# Nanobody design against a Salvia divinorum B3 domain protein

The target was B3 domain-containing protein isoform X2 from Salvia divinorum.

Target sequence: MEAFTCVLIAANFARGLNLPTIWWKTHIEDKDCTEEFTVWVGDYPWTMYVTTEAENVWISSGWKTFARANEFCVGTMCRFGLLPWPAKTFNVTFSR

Starting nanobody (VHH), numbered sequentially along the chain: EVQLVESGGGLVQAGGSLRLSCVASGIKLDDNLYAWYRQPPGNERDWVATIHNDLQRYADSVKGRFTVSRDNAKNTLYLQMNSLEPEDTATYYCWDPHETIWGQGTLVTVSS

Predicted starting complex, target first:
């Protein structure tokens, strides 16, 4: 399963979550309909919207609500595992 | 070695029902994320349904007609397919996070 890891910093709670651009270009960029994703954490699916502009990829909607509901904090490590396309789904695991 | 073996496919009339099974070996099914995919003849692989614990998501084309479920005691993932349409004709595959190779799948053919 293709995956990337983020370690959360203060900016991720104030402004949002940037995604690894190289990883995105390798695994997502050439796919159709890449703006809306289902993100699973534990027993609950979340809808997130992703915006891409030039060299930046970030979650434009859904991240802060998701992070708050799961009590994420600075230093939380999240692993985003991508299901085979076209599920448009990430499975997220984390450690505090 | 992890294996998922699909079964339960066959020929069915439009409006009919089938229940597909996916028996796992080399792992025990648990609260992890599992999915069903399908590949129509001559077309690209398509996503059908995802299950994580007791929650499910479905592709719009099957929502309300298909139900995914899991029986951990039998180490089996199921796809109940109701109100089948000719557009549902495909080879169906199950998927789990440990599998790196698609299996042979099970062919479903829906006649009009």
């Amino acid at each position: 399963m293709e995956a990337f890891t983020c370690v959360l910093i203060a900016a991720n709670f104030a402004r949002g979550l940037n995604l690894p651009t190289i990883w995105w270009k390798t695994h997502i960029e050439d796919k159709d309909c890449t703006e809306e994703f289902t993100v699973w954490v534990g027993d609950y699916p979340w809808t997130m919207y992703v915006t891409t502009e030039a060299e930046n990829v970030w979650i434009s909607s859904g991240w802060k609500t998701f992070a708050r509901a799961n009590e994420f904090c600075v230093g939380t490590m999240c692993r985003f595992g991508l299901l085979p396309w076209p599920a448009k789904t990430f499975n997220v695991t984390f450690s505090r | 070695e992890v294996q998922l073996v699909e079964s339960g496919g066959g020929l069915v009339q439009a409006g009919g029902s089938l229940r597909l099974s996916c028996v796992a070996s080399g792992i025990k099914l648990d609260d992890n994320l599992y999915a069903w995919y399908r590949q129509p003849p001559g077309n690209e692989r398509d996503w059908v349904a995802t299950i994580h614990n007791d929650l499910q998501r479905y592709a719009d084309s099957v929502k309300g007609r298909f139900t995914v479920s899991r029986d951990n005691a039998k180490n089996t993932l199921y796809l109940q397919m109701n109100s089948l349409e000719p557009e549902d004709t495909a080879t169906y595959y199950c998927w789990d996070p440990h599998e790196t190779i698609w299996g042979q799948g099970t062919l479903v053919t829906v006649s009009s």

All structures and all effects on binding described here came from computation, not from experiment.

## CDR1 and CDR2 side chains

The first mutant changed the nanobody's Leu33 to Lys and was predicted to bind more weakly than the starting design. Leu33, in CDR1, had packed against target Trp40, Leu83 and Asn91, whereas the lysine version could not be placed on the target with confidence. A charged amine was probably a poor match for this largely nonpolar patch. The starting design remained the parent sequence.

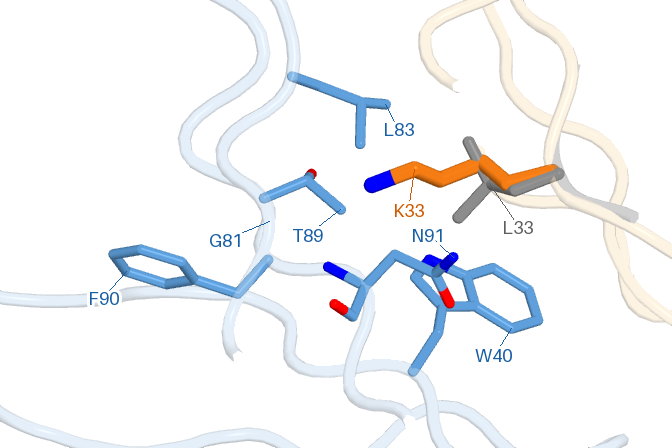
Leu33 to Lys near target Trp40, Leu83 and Asn91, with the mutant laid onto the earlier design's pose, the old side chain in gray, the new one in orange and target residues in blue. Only one of the repeated predictions is pictured each time, with dashes for its possible hydrogen bonds; a bond that most other predictions lack is treated as absent in the text.

Changing Arg57 to Tyr in CDR2 was predicted to be deleterious. The arginine had rested against target Thr38 and Pro45. The mutant had no reliable docked position, so its contacts offered no explanation, although a broad, rigid ring may have been hard to accommodate there. The change was dropped.

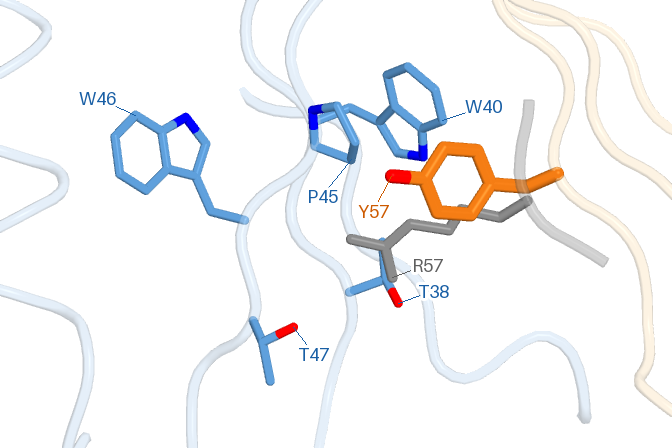
Arg57 to Tyr, with target Thr38, Trp40 and Pro45 among the residues drawn.

With Leu55 to Ala, also in CDR2, predicted affinity rose sharply. Leucine had lain against target Trp40, Tyr44 and Pro45, while alanine touched Trp40 and Asp43. Elsewhere, the nanobody's Asn53 lost its hydrogen bond to target Asp43. A gain from a smaller side chain suggested that leucine had crowded the site and that a methyl group let the loop settle more comfortably. This mutant became the parent sequence.

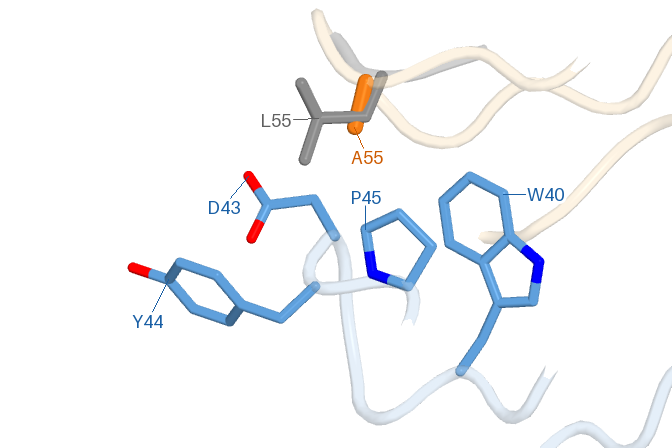
Leu55 to Ala beside target Trp40, Asp43, Tyr44 and Pro45.

The modelled interaction got weaker when the new Ala55 was changed to Lys. Lysine touched the same target residues, Trp40 and Asp43, but formed no salt bridge with the aspartate. Taken with the leucine result, this pointed to a preference for a small side chain, and Ala55 stayed.

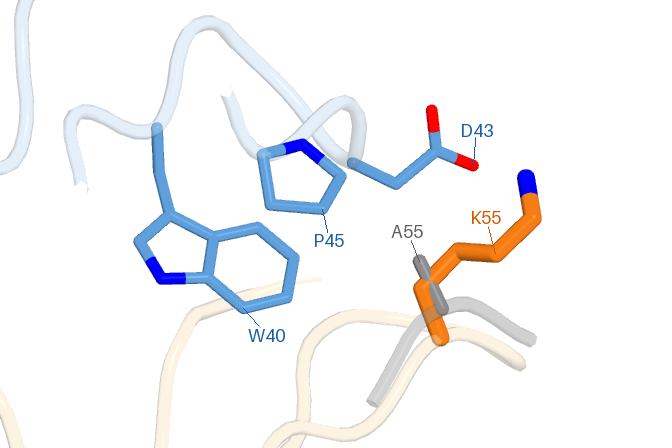
Ala55 to Lys beside target Trp40, Asp43 and Pro45.

## Around target Trp40

One mutant combined Leu33 to Phe with Arg57 to Leu, and its modelled interface deteriorated severely. Phe33 kept leucine's contacts with target Trp40 and Asn91 but not the one with Leu83. In the parent sequence, Arg57 now packed against target Trp40 and Pro45 and hydrogen-bonded to the Pro45 backbone; Leu57 preserved only the packing. The nanobody's Asn53 regained its bond to target Asp43, but its Thr50 came away from Trp40 and its His52 from Asp43. This mutant alone could not show which change was responsible, and neither was kept.

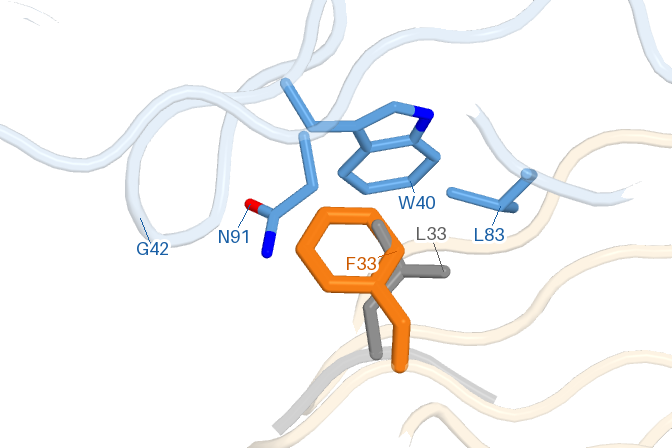
Leu33 to Phe, with target Trp40, Gly42, Leu83 and Asn91.

Thr50 to Asn and Asn53 to Met, made together in CDR2, were predicted to bind far more weakly. Threonine had packed against target Trp40, whereas Asn50 only grazed Trp40, Leu83 and Thr89. Asn53 had been in light contact with target Asp43, and Met53 made no lasting contact at all. A new hydrogen bond from the nanobody's Arg57 to target Thr38 did not compensate. The loss of threonine's methyl group or of a polar partner for the aspartate could each have contributed. The pair was discarded.

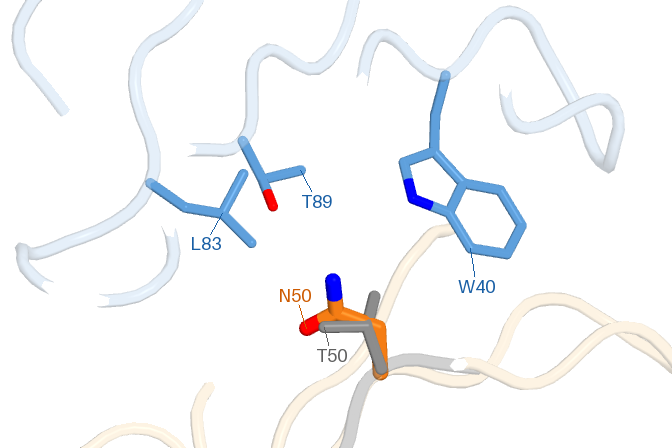
Thr50 to Asn near target Trp40, Leu83 and Thr89.

Predicted affinity fell for the mutant carrying His52 to Trp and Arg57 to Ala. Like histidine, the new tryptophan in CDR2 packed against target Trp40, Gly42 and Asp43, but it lacked the hydrogen bond to the Gly42 backbone. Ala57 only brushed target Trp40, giving up arginine's packing and backbone bond at Pro45. The two effects could not be separated, and the parent sequence was retained.

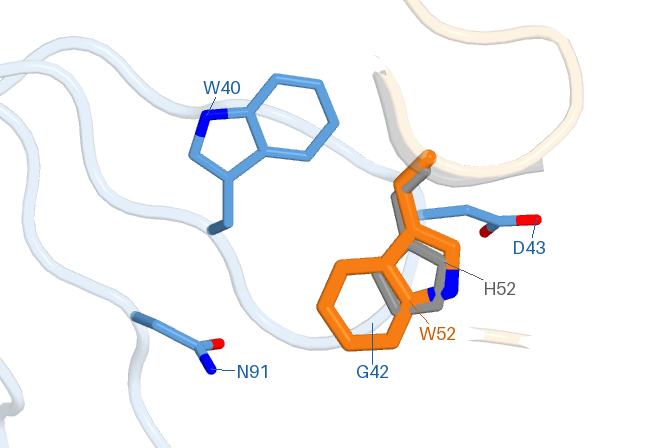
His52 to Trp among target Trp40, Gly42, Asp43 and Asn91.

Arg57 to Lys was predicted to be neutral. Lysine still lay against target Trp40 and Pro45, although the hydrogen bond to the Pro45 backbone disappeared. That bond therefore seemed dispensable when the packing was preserved. Arginine stayed in the parent sequence.

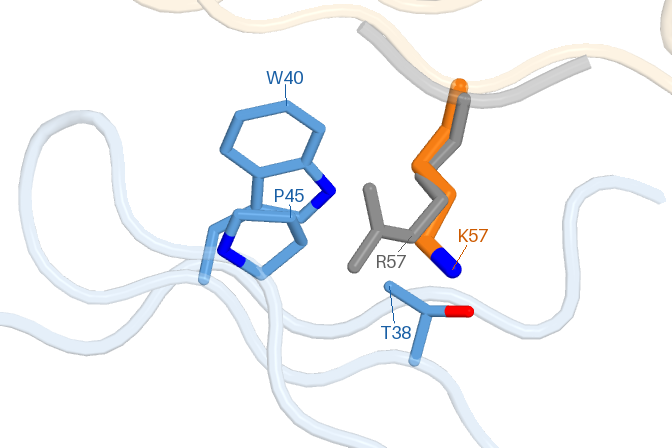
Arg57 to Lys beside target Thr38, Trp40 and Pro45.

A change of Thr50 to Lys was predicted to be strongly deleterious. The compact threonine had sat against target Trp40, and with lysine no dependable binding pose emerged. The site probably had little room for a long, charged side chain, and the change was not adopted.

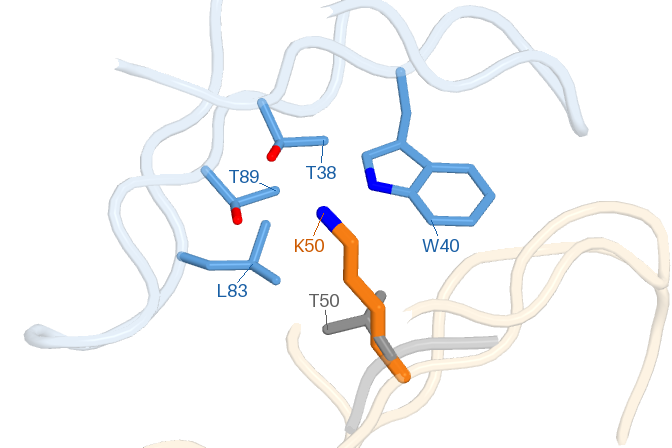
Thr50 to Lys, with the mutant laid onto the earlier design's pose near target Thr38, Trp40, Leu83 and Thr89.

When Leu33 to Phe was made alone, predicted affinity fell steeply. Leucine's fit against target Trp40, Leu83 and Asn91 gave way to a complex whose arrangement was uncertain. Phenylalanine is also hydrophobic, so its size or flat shape was the likelier problem. This change could have been enough to account for the earlier result with Leu57, which left the effect of that leucine unresolved. Leu33 was kept.

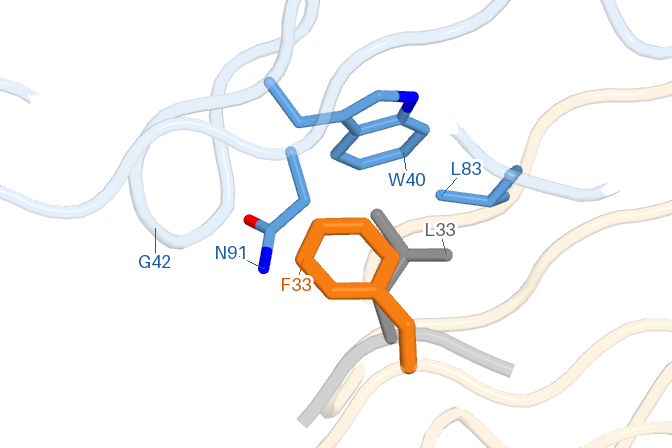
Leu33 to Phe as a single change, near target Trp40, Gly42, Leu83 and Asn91.

Changing Gln56 to Met in CDR2 left the modelled interaction essentially unchanged. Both side chains made only glancing contact with target Trp40, so the more hydrophobic methionine apparently had little to bury itself against. The parent sequence kept its glutamine.

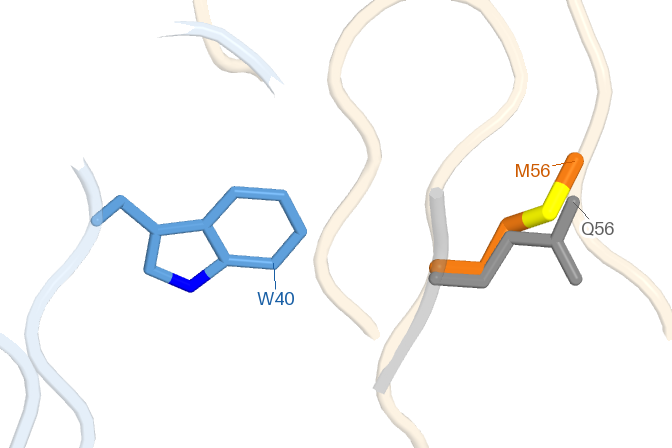
Gln56 to Met near target Trp40.

## Near target Asp43 and Asn91

The mutant with Asn32 to Asp in CDR1 and Asn53 to Trp in CDR2 was predicted to bind much more weakly. Asn32 had lightly touched target Asn91, and Asp32 had no consistent contact with the target. Trp53 packed against target Asp43, which asparagine had only skimmed. Covering a carboxylate with a large ring may have been costly, as may the added negative charge at position 32, but neither change was tested alone. Both were left behind.

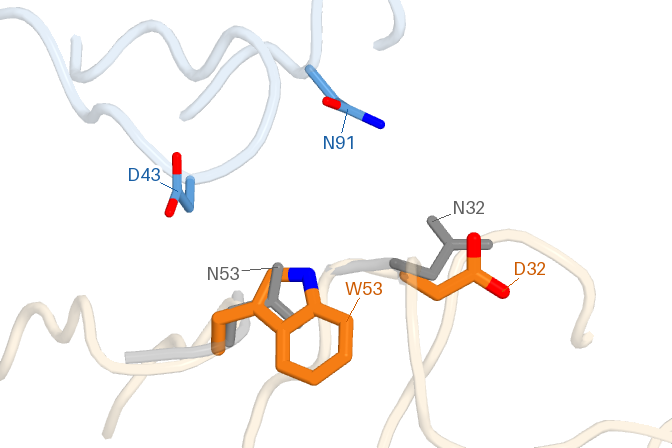
Asn53 to Trp and Asn32 to Asp, with target Asp43 and Asn91.

With Leu33 to Arg, the modelled interface deteriorated greatly. The nanobody took up a different pose, in which arginine packed against target Trp40 and Asp43 and hydrogen-bonded to Asn91 and the Gly42 backbone. Leucine's contact with target Leu83 was gone. The new bonds belonged to a rearranged complex and apparently did not replace the original nonpolar fit. Leu33 again stayed.

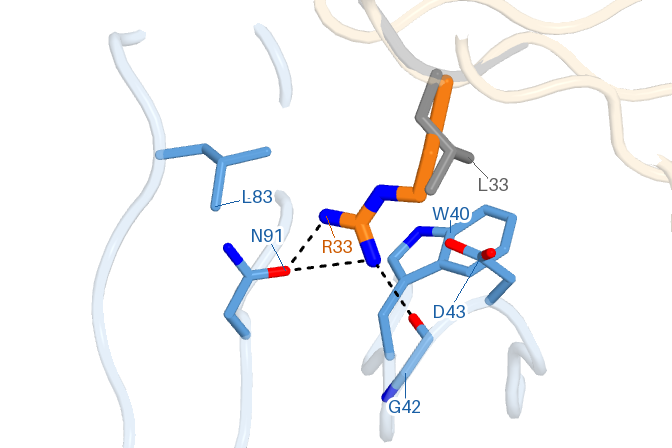
Leu33 to Arg, with the old binder laid onto the new pose beside target Trp40, Gly42, Asp43, Leu83 and Asn91.

## CDR3 and target Met1

Pro97 to Ile and Thr100 to Gln, both in CDR3, were together predicted to be beneficial. Proline had scarcely reached target Met1, whereas Ile97 packed against Met1 and Asn91. Thr100 had made no stable contact, but the longer Gln100 lay against target Met1 and hydrogen-bonded to its backbone. The nanobody's framework Tyr37 also gained packing against target Pro86, and its Asn53 recovered the bond to target Asp43. The loop appeared to have engaged a little-used surface, though the gain could not be assigned to either change. The double mutant became the parent sequence.

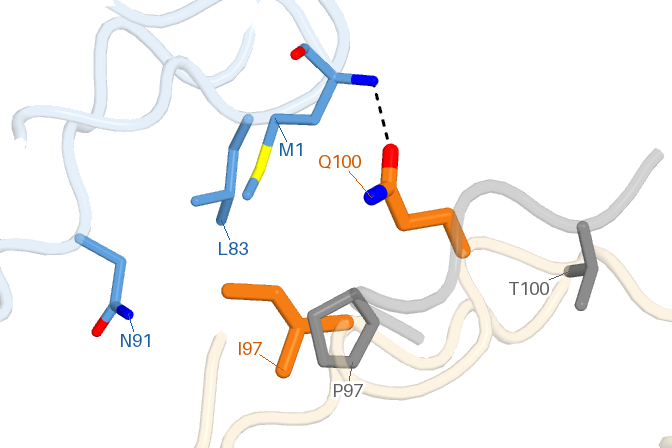
Pro97 to Ile and Thr100 to Gln near target Met1, Leu83 and Asn91.

Predicted affinity held about level when Gln100 was changed to Glu. Glutamate has much the same length and shape, and it kept both the packing against target Met1 and the backbone hydrogen bond. Reach and hydrogen bonding seemed to matter more than charge here. Gln100 was carried forward.

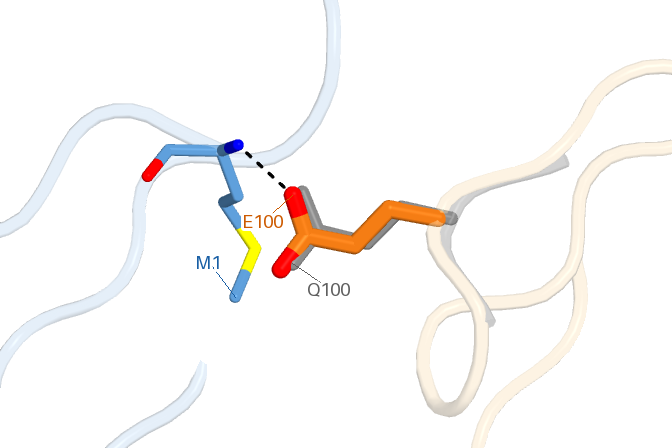
Gln100 to Glu beside target Met1.

Trp95 to Phe, at the base of CDR3, made the modelled interaction far weaker. Tryptophan had spanned target Leu83 and Pro84, while the smaller ring reached only Pro84. The nanobody's Ile97 picked up contact with target Leu83, but its Asn53 and Gln100 lost their hydrogen bonds to target Asp43 and Met1, respectively. The full indole probably both covered the nonpolar patch and helped hold the nanobody in position, and it was retained.

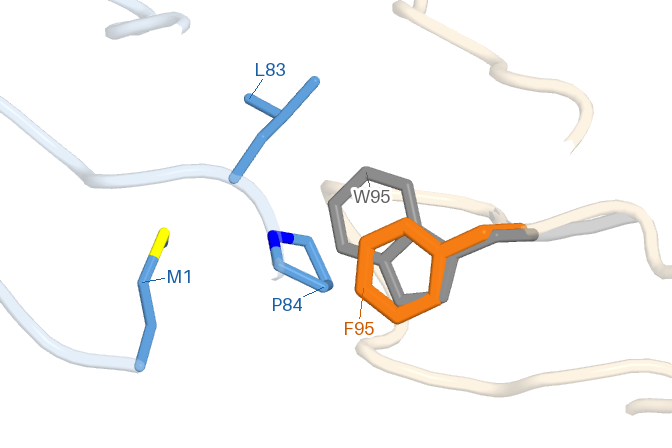
Trp95 to Phe near target Met1, Leu83 and Pro84.

## The target's Trp40, Pro45 and Leu83 surface

The Arg57 to Thr mutant was predicted to bind more tightly. Threonine kept the packing against target Trp40 and Pro45 without arginine's backbone hydrogen bond, and the nanobody's Leu33 lost its contact with target Asn91. The contacts alone did not explain the gain. A short, branched side chain may have supplied the useful packing with less flexibility to lose than arginine or lysine, and without the bulk of tyrosine. This mutant became the parent sequence.

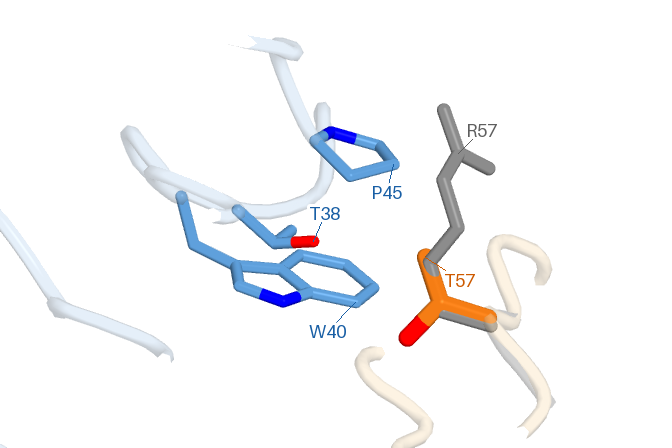
Arg57 to Thr beside target Thr38, Trp40 and Pro45.

Shortening Leu33 to Val lowered predicted affinity. Leucine had packed against target Trp40 and Leu83, whereas valine lost Trp40 and made only marginal contact with Leu83 and Asn91. The bond from the nanobody's Asn53 to target Asp43 was also lost. Valine was probably too short to fill a site that had also disfavored larger and charged residues, so leucine remained.

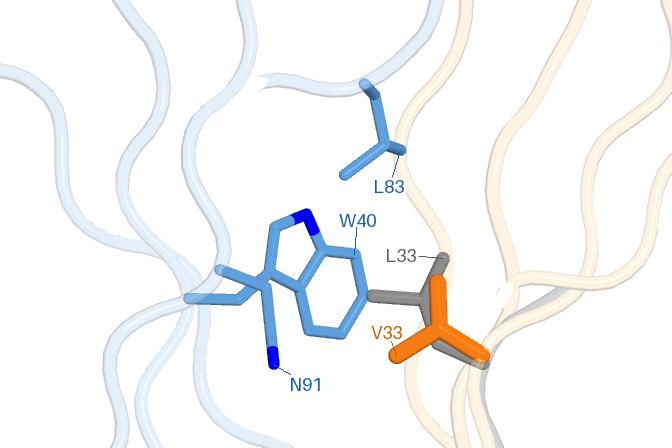
Leu33 to Val near target Trp40, Leu83 and Asn91.

## The interface as a whole

The best design carried Leu55 to Ala, Arg57 to Thr, Pro97 to Ile and Thr100 to Gln. It was predicted to bind far more tightly than the starting nanobody, and its interface was modelled with confidence.

Final sequence: EVQLVESGGGLVQAGGSLRLSCVASGIKLDDNLYAWYRQPPGNERDWVATIHNDAQTYADSVKGRFTVSRDNAKNTLYLQMNSLEPEDTATYYCWDIHEQIWGQGTLVTVSS

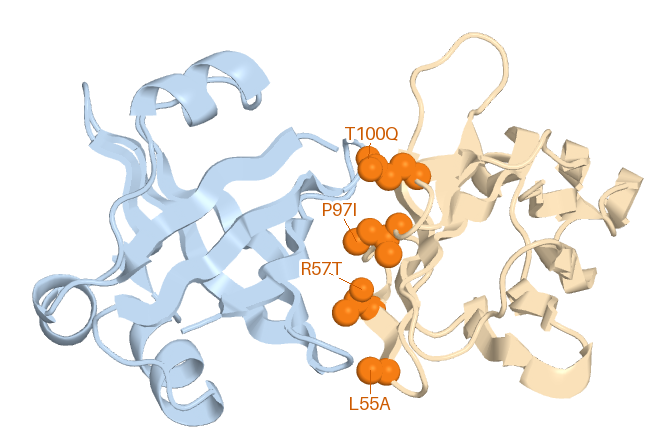
The whole final complex, with the target in pale blue, the nanobody in pale orange and the side chains that differ from the start as orange spheres.

The predictions favored a close fit around target Trp40, made by the nanobody's Leu33, Thr50, His52, Ala55 and Thr57. Position 33 did best with a medium-sized aliphatic side chain, position 55 with a very small one, and positions 50 and 57 with compact threonines. His52 and Asn53 supplied hydrogen bonds to the target's Gly42 backbone and Asp43, although both were replaced only alongside other changes.

On the target stretch from Leu83 to Ala87, the predictions favored the large indole of the nanobody's Trp95. Framework residues Tyr37, Trp47 and Trp102 added aromatic packing there, and Tyr37 and Arg45 bonded to the backbones of target Pro84 and Trp85, but none of these was varied. At target Met1, the favored combination was a hydrophobic Ile97 with a long hydrogen-bonding residue at position 100, either Gln or Glu.

The predictions argued against Lys, Arg, Phe or Val at nanobody position 33, Lys at 50, long side chains at 55, Tyr at 57 and a smaller ring at 95. Overall, they favored side chains sized to the target's nonpolar surfaces over extra bulk or charge.